Researcher: The target is the CdiI immunity protein domain-containing protein from Methylosinus.

Target sequence: MTVPDAFNAIANSFHQDTFLFHNSLDSAIRGSISELTPEQMRIAKDYLDELLSGKYSREQLIDIWSKSPAGSGGFGMPSPADGFLNRIRAALEAKLEALESE

Starting antibody Fv: VH: QVQLQQSDAELVKPGASVKISCKASGYMAGLFDRHWVKQKPEQGLEWIGYILLWEDYIKYNEKFKGKATLTADKSSSTAYMQLNSLTSEDSAVYFCKMHGFAYWGQGTTLTVSS VL: DIVMTQSQKFMSTSLGNRVSVTCKASQNIGDYLAWFQQKPGQSPKTLIYSATKRPSGVPDRFTGSGSGTDFTLTINNVQSEDLAEYFCQQSFFDPYTFGGGTKLEIK

A model of the two together, with the target as the first chain:
């Protein structure tokens, strides 16, 4: 399965220094999507929809994250794995909805 | 600031078991993994495995399956490692750490001697 | 298991010099390489993550380079507090593995 560049761009915001710049996980998530174009957001959301479709085990989700830029940056998968990924998806969805209603 | 505090040094006899604790304090400490690492004097470091405190997910280095058992208490943000059937090869300093924050506990020295 | 080889177990240098500590992985690990510093009686400290990135608070005289299988930690302008053992670690393949370490001595 090919990981989209848009997903890796999000993951790149998570590294061992992330909490020098953010005082909450939600703030870090908002920051991680803030510079994406609407097209990139849509690609990333579609990928997260697939990951959270129920066909991936917890172990597979953890492995995907560990093989992203977040993993090399030393930012391990927050618990619970599907909950964390869903918070990213929800943030993308909310921002796309806001842009579309304008 | 996250801090990791490990239990005190242990002196035990061969064949016994020991349980080492690793308590995290600080904001969001309970969300992240606890890795365990073995360091013998004058030797390298070996990764034992990790546990996610809020998920029933544990990954072991196959070398340590059966030797080490990882558990956690989510409410106290404390991870535990039990070492079974101890031999002199188990004498080492054992560290816990969080992968994503580069925080290491102070280490727990285990001495297994007759 | 992925073998991480640090071919130099001991290195000696003088204050102000430049030293390079090498680490070779037995398979391609991309940039999933960290460098740690450990002073006697202390816990390891992260110097470099993602092969080349320096955590906040680590002096800029420490630099990491390389990707794939060959990695280097370079210490410029060596200071007395740099007397330590340096380890690499890969985090791409299970189990995660460490290099054997390189002890830096200052004459």

Modeller: All structures and binding outcomes here are computed, not measured.

Researcher: Numbering each chain sequentially, what does the first trial, HC F32M + LC Y32P, do?

Modeller: It is predicted to weaken binding. HC Phe32 lies against target Phe19, Phe75 and Pro78, while LC Tyr32 hydrogen-bonds to the backbone of target Lys67 and Ser68. The variant cannot be placed reliably, so its contacts are unknown. Losing either ring could be responsible, and the starting design remains the parent.

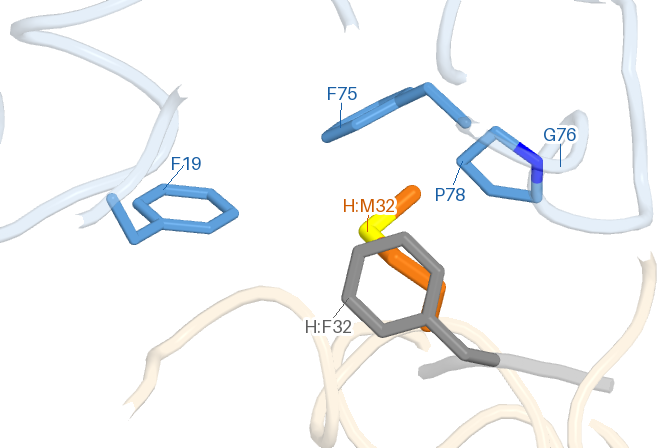
HC F32M (old side chain gray, new orange) with target Phe19, Phe75, Gly76 and Pro78 (blue). These views use one predicted model apiece and draw its polar contacts as dashes; the text follows the consensus of the predictions, so the two can differ.

Researcher: What about LC S56A, in CDR-L2?

Modeller: This is a better predicted binder and becomes the parent. Serine and alanine both hydrogen-bond to target Asp17 through their backbone, so the hydroxyl seems dispensable. The contacts don't explain the gain.

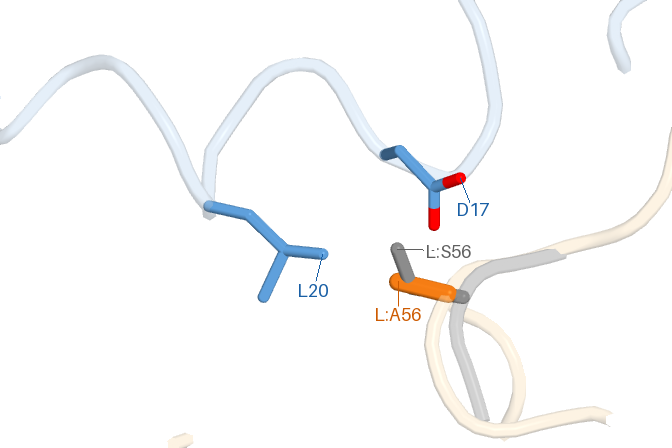
LC S56A with target Asp17 and Leu20.

Researcher: And LC Y32H, in CDR-L1?

Modeller: It is predicted to strengthen binding greatly and is carried forward. Histidine keeps tyrosine's contacts with target Lys67, Ser68, Gly71 and Ser72, and adds a hydrogen bond to the Ser66 backbone. A smaller ring with polar nitrogens probably suits this stretch of exposed backbone, even though some HC contacts fall away.

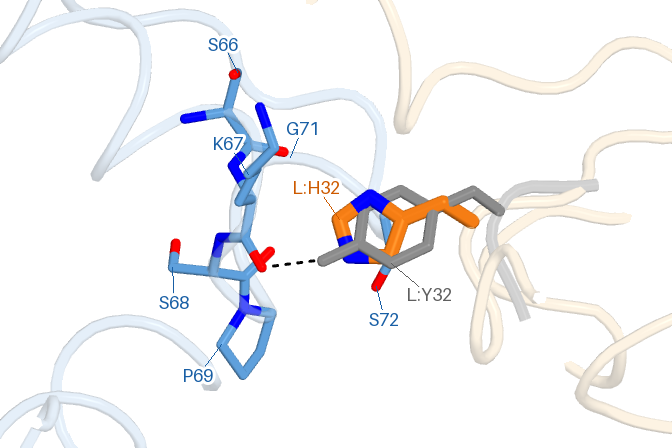
LC Y32H with target Ser66, Lys67, Ser68, Pro69, Gly71 and Ser72.

Researcher: How does the framework mutation LC Y49S fare?

Modeller: It gives a much poorer predicted binder and is dropped. In the parent, LC Tyr49 hydrogen-bonds to target His15 and rests against His15, Gln16 and Gly73. Serine reaches only Gly73, so it is probably too short to cover this patch.

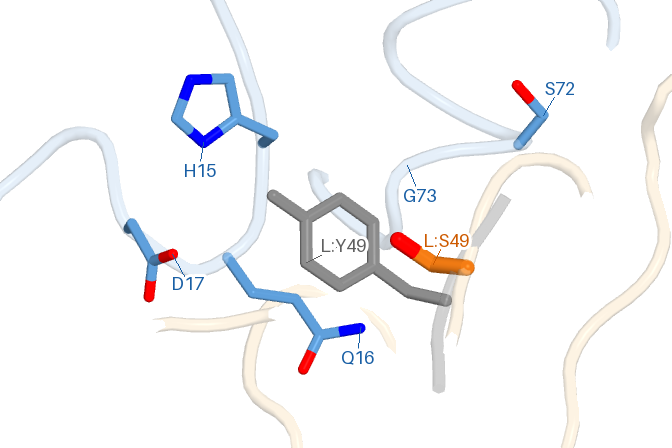
LC Y49S with target His15, Gln16, Asp17, Ser72 and Gly73.

Researcher: What happens with HC F101E, in CDR-H3?

Modeller: Predicted binding weakens sharply, so the parent stays. Phenylalanine's contact with target Phe19 gives way to a hydrogen bond from the glutamate's backbone to target Gln16. The binder also shifts, and HC Phe32 loses target Phe75. A carboxylate is probably a poor substitute for a ring near this hydrophobic surface.

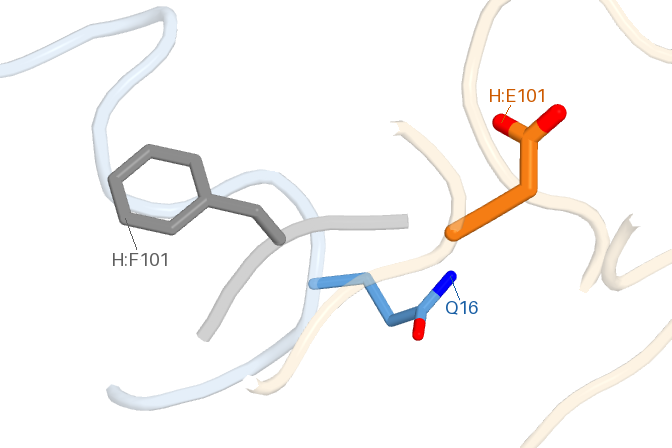
HC F101E with target Gln16, the old binder laid onto the new pose.

Researcher: And HC Y50V + HC L52F, in CDR-H2?

Modeller: Predicted binding is essentially unchanged, and neither is kept. Both original residues only graze target Ile62. Valine makes no lasting contact, while phenylalanine settles against Ile62. The changes may offset each other, or both positions may matter little.

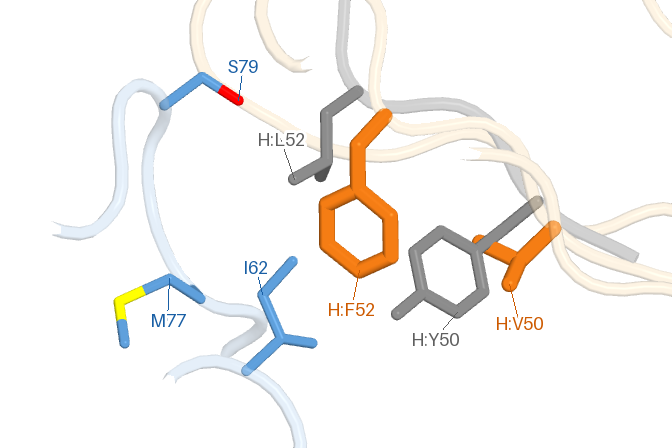
HC Y50V + HC L52F with target Ile62, Met77 and Ser79.

Researcher: What of HC L31N + HC D33S, in CDR-H1?

Modeller: The pair is predicted to weaken binding severely and is set aside. HC Leu31 makes a backbone hydrogen bond with target Ser79, and HC Asp33 just brushes target Gly76. The variant has no dependable placement. The loop around HC Phe32 may be disturbed, but neither mutation can be singled out.

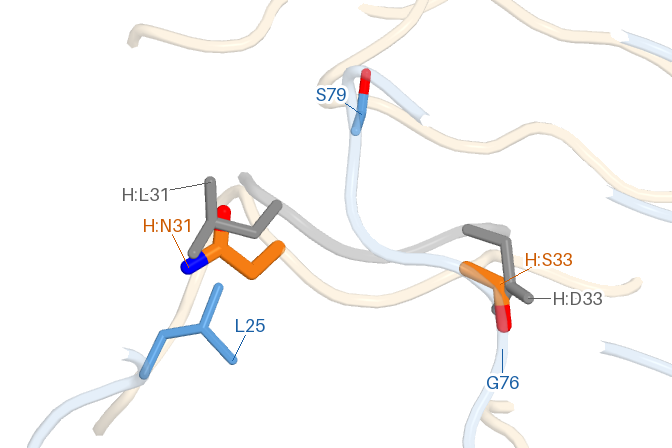
HC L31N + HC D33S, laid onto the earlier design's pose, with target Leu25, Gly76 and Ser79.

Researcher: How about LC D31T, in CDR-L1?

Modeller: That makes a poorer predicted binder, so aspartate stays. It hydrogen-bonds to target Ser72, which threonine hardly reaches. The carboxylate is likely the better partner for that serine.

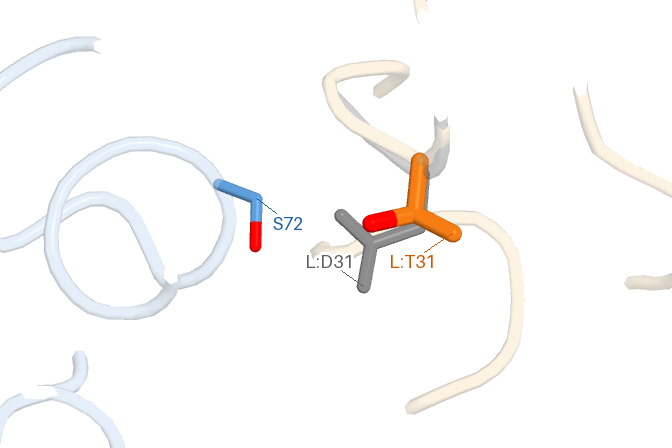
LC D31T with target Ser72.

Researcher: What does LC H32Y + LC Y49F do?

Modeller: It is predicted to weaken binding markedly, and the parent stands. Restoring tyrosine at LC 32 loses the bond to the target Ser66 backbone. LC Phe49 still covers target His15, Gln16 and Gly73 but lacks the hydrogen bond to His15. Undoing LC Y32H could account for the drop by itself, so the hydroxyl's worth at LC 49 is unclear.

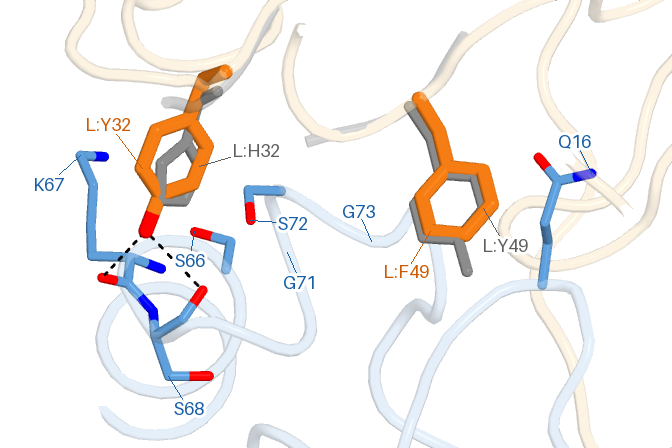
LC H32Y + LC Y49F with target Gln16, Ser66, Lys67, Ser68, Gly71, Ser72 and Gly73.

Researcher: And HC G100P, in CDR-H3?

Modeller: Predicted binding holds about level, and glycine is retained. Its backbone hydrogen bond with target Gly74 disappears with proline, which has no amide hydrogen. The proline ring instead meets target Phe75, which may compensate.

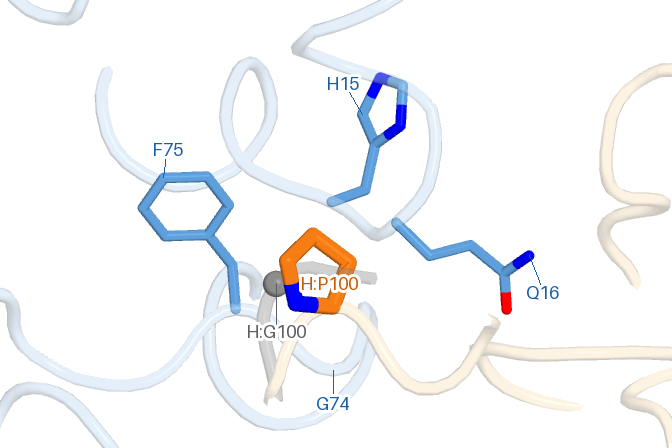
HC G100P with target His15, Gln16, Gly74 and Phe75.

Researcher: What about LC F92P, in CDR-L3?

Modeller: The variant is a poorer predicted binder and is not kept. Phenylalanine lies along target Lys67, whereas proline touches Ser66 and leaves Lys67 to LC Phe93. HC contacts with target Ile62 and Gly74 are also lost. A broad ring at LC 92 probably fits the lysine's long hydrocarbon stem better.

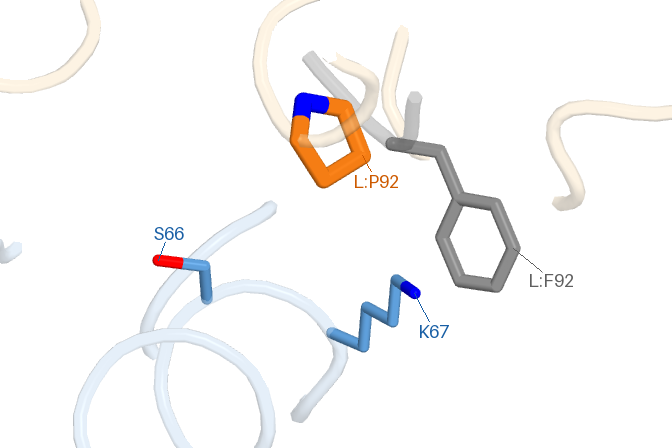
LC F92P with target Ser66 and Lys67.

Researcher: How does HC L52K + LC S50Y turn out?

Modeller: It is predicted to weaken binding substantially, leaving the parent in place. LC Ser50 hydrogen-bonds to target Ser72 and the backbone of Ser72 and Gly73. Tyrosine loses these bonds and leans on Pro69 and Ser72, and the binder shifts. HC Lys52 meets target Ile62, which leucine only skims. The lost bonds are a plausible cause, though the lysine may contribute.

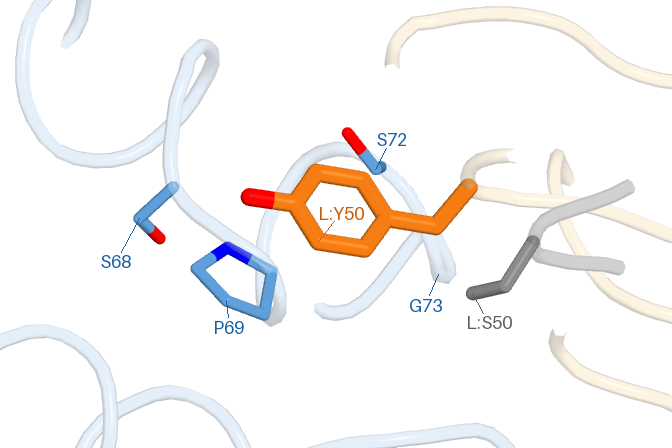
LC S50Y with target Ser68, Pro69, Ser72 and Gly73.

Researcher: And HC Y50L + LC S50A?

Modeller: This is a far poorer predicted binder, and it is discarded. LC Ala50 still touches target Ser72 but makes none of serine's hydrogen bonds. HC Leu50 gives up a faint contact with target Ile62. Neither mutation is isolated, but both replacements of LC Ser50 accompany large losses, suggesting that its small size and hydroxyl matter together.

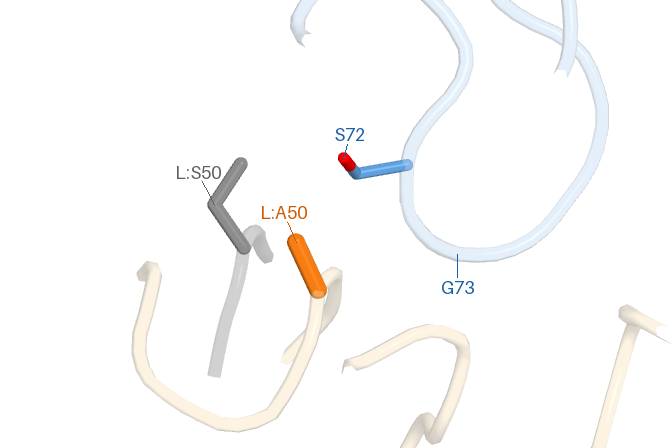
LC S50A with target Ser72 and Gly73.

Researcher: What comes of HC L31D + HC F101Y?

Modeller: Together they are predicted to strengthen binding, giving a new parent. HC Asp31 loses leucine's backbone bond with target Ser79 and has no stable contact. HC Tyr101 keeps a ring but only brushes target Gln16 and Phe19. Nearby, HC Ala29 takes over from HC Met28 against Phe19, and HC Phe32 regains target Pro78. That resettling of CDR-H1 may help, but the mutated residues' own contacts don't explain the gain.

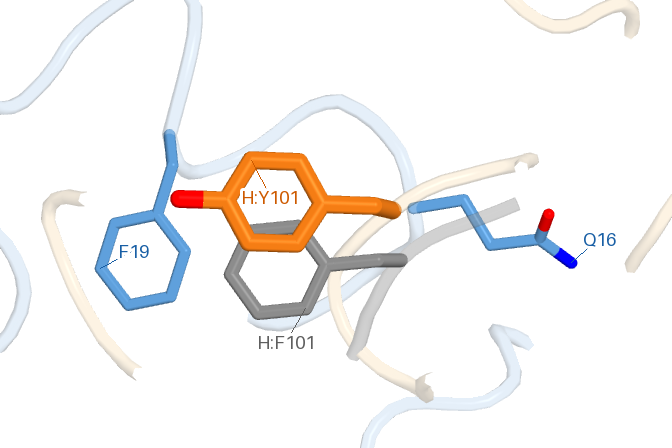
HC F101Y with target Gln16 and Phe19.

Researcher: And HC E55D + LC Y96R?

Modeller: The result is a better predicted binder, and both carry forward. The shorter HC Asp55 stays against target Pro80 but loses glutamate's salt bridge with Arg58. LC Tyr96 grazes target Ser66, while arginine has no persistent target contact. The backbone of LC Phe92 gains a hydrogen bond to target Lys67, so the benefit may be indirect, and neither mutation alone can be credited.

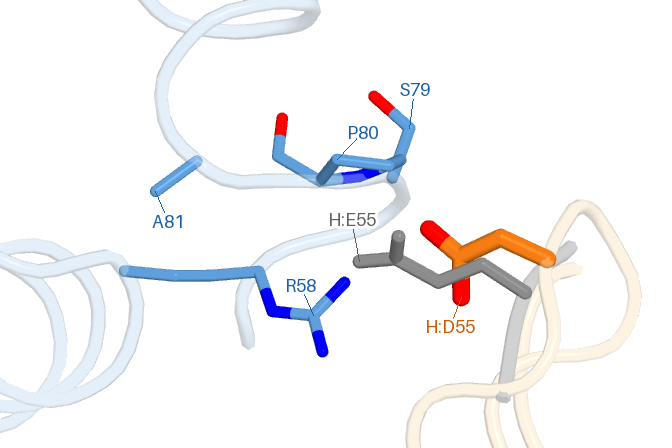
HC E55D with target Arg58, Ser79, Pro80 and Ala81.

Researcher: What about LC Y49L + LC A56M?

Modeller: These are predicted to weaken binding, so neither is adopted. LC Leu49 touches target Gln16 and Gly73 but misses His15. LC Met56 keeps the backbone bond to target Asp17 and adds contact with Leu20, while LC His32 loses its contact with target Gly71 and its bond to the Ser72 backbone. The drop fits a need for a ring at LC 49, though methionine could share the blame.

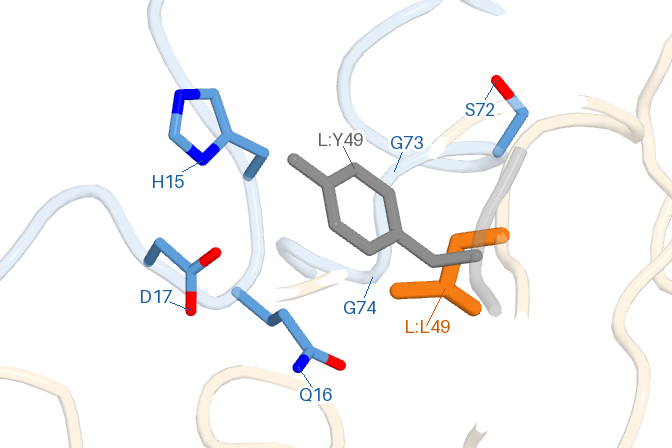
LC Y49L with target His15, Gln16, Asp17, Ser72, Gly73 and Gly74.

Researcher: Which design is best overall?

Modeller: The current parent, with HC L31D + HC E55D + HC F101Y + LC Y32H + LC S56A + LC Y96R. It is a far better predicted binder than the start, and its interface is modelled with confidence.

Final sequence: VH: QVQLQQSDAELVKPGASVKISCKASGYMAGDFDRHWVKQKPEQGLEWIGYILLWDDYIKYNEKFKGKATLTADKSSSTAYMQLNSLTSEDSAVYFCKMHGYAYWGQGTTLTVSS VL: DIVMTQSQKFMSTSLGNRVSVTCKASQNIGDHLAWFQQKPGQSPKTLIYSATKRPAGVPDRFTGSGSGTDFTLTINNVQSEDLAEYFCQQSFFDPRTFGGGTKLEIK

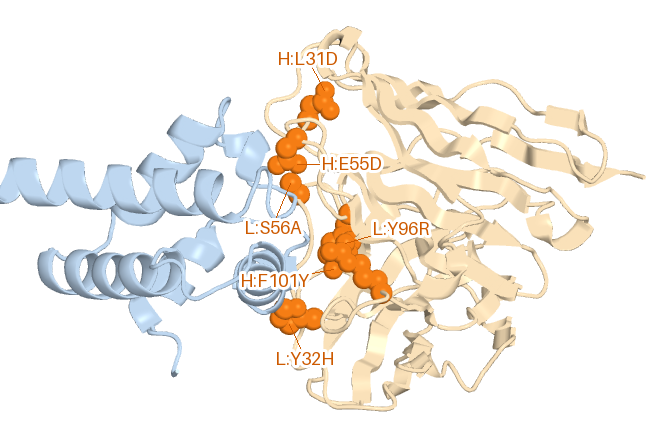
The whole final complex, target pale blue and binder pale orange, with side chains that differ from the start as orange spheres.

Researcher: So what does this target want from a binder?

Modeller: The predictions favor compact hydrogen-bonding side chains along target Ser66 to Gly73: LC His32 for the backbone, LC Asp31 for Ser72, and probably LC Ser50 for Ser72 and Gly73. Around these they favor aromatic rings, with LC Tyr49 over target His15 and Gln16, LC Phe92 along Lys67, and phenylalanine or tyrosine at HC 101. HC Phe32 covers target Phe19, Leu25 and Pro78, though it is never changed alone. Alanine is preferred to serine at LC 56, where the bond to target Asp17 comes from the backbone.

The predictions argue against losing the ring at LC 49, glutamate at HC 101, proline at LC 92 and threonine at LC 31. Less certainly, they disfavor replacing LC Ser50 or changing HC 31 and 33 together. HC 50, 52 and 100 seem more tolerant, and the salt bridge to target Arg58 appears dispensable.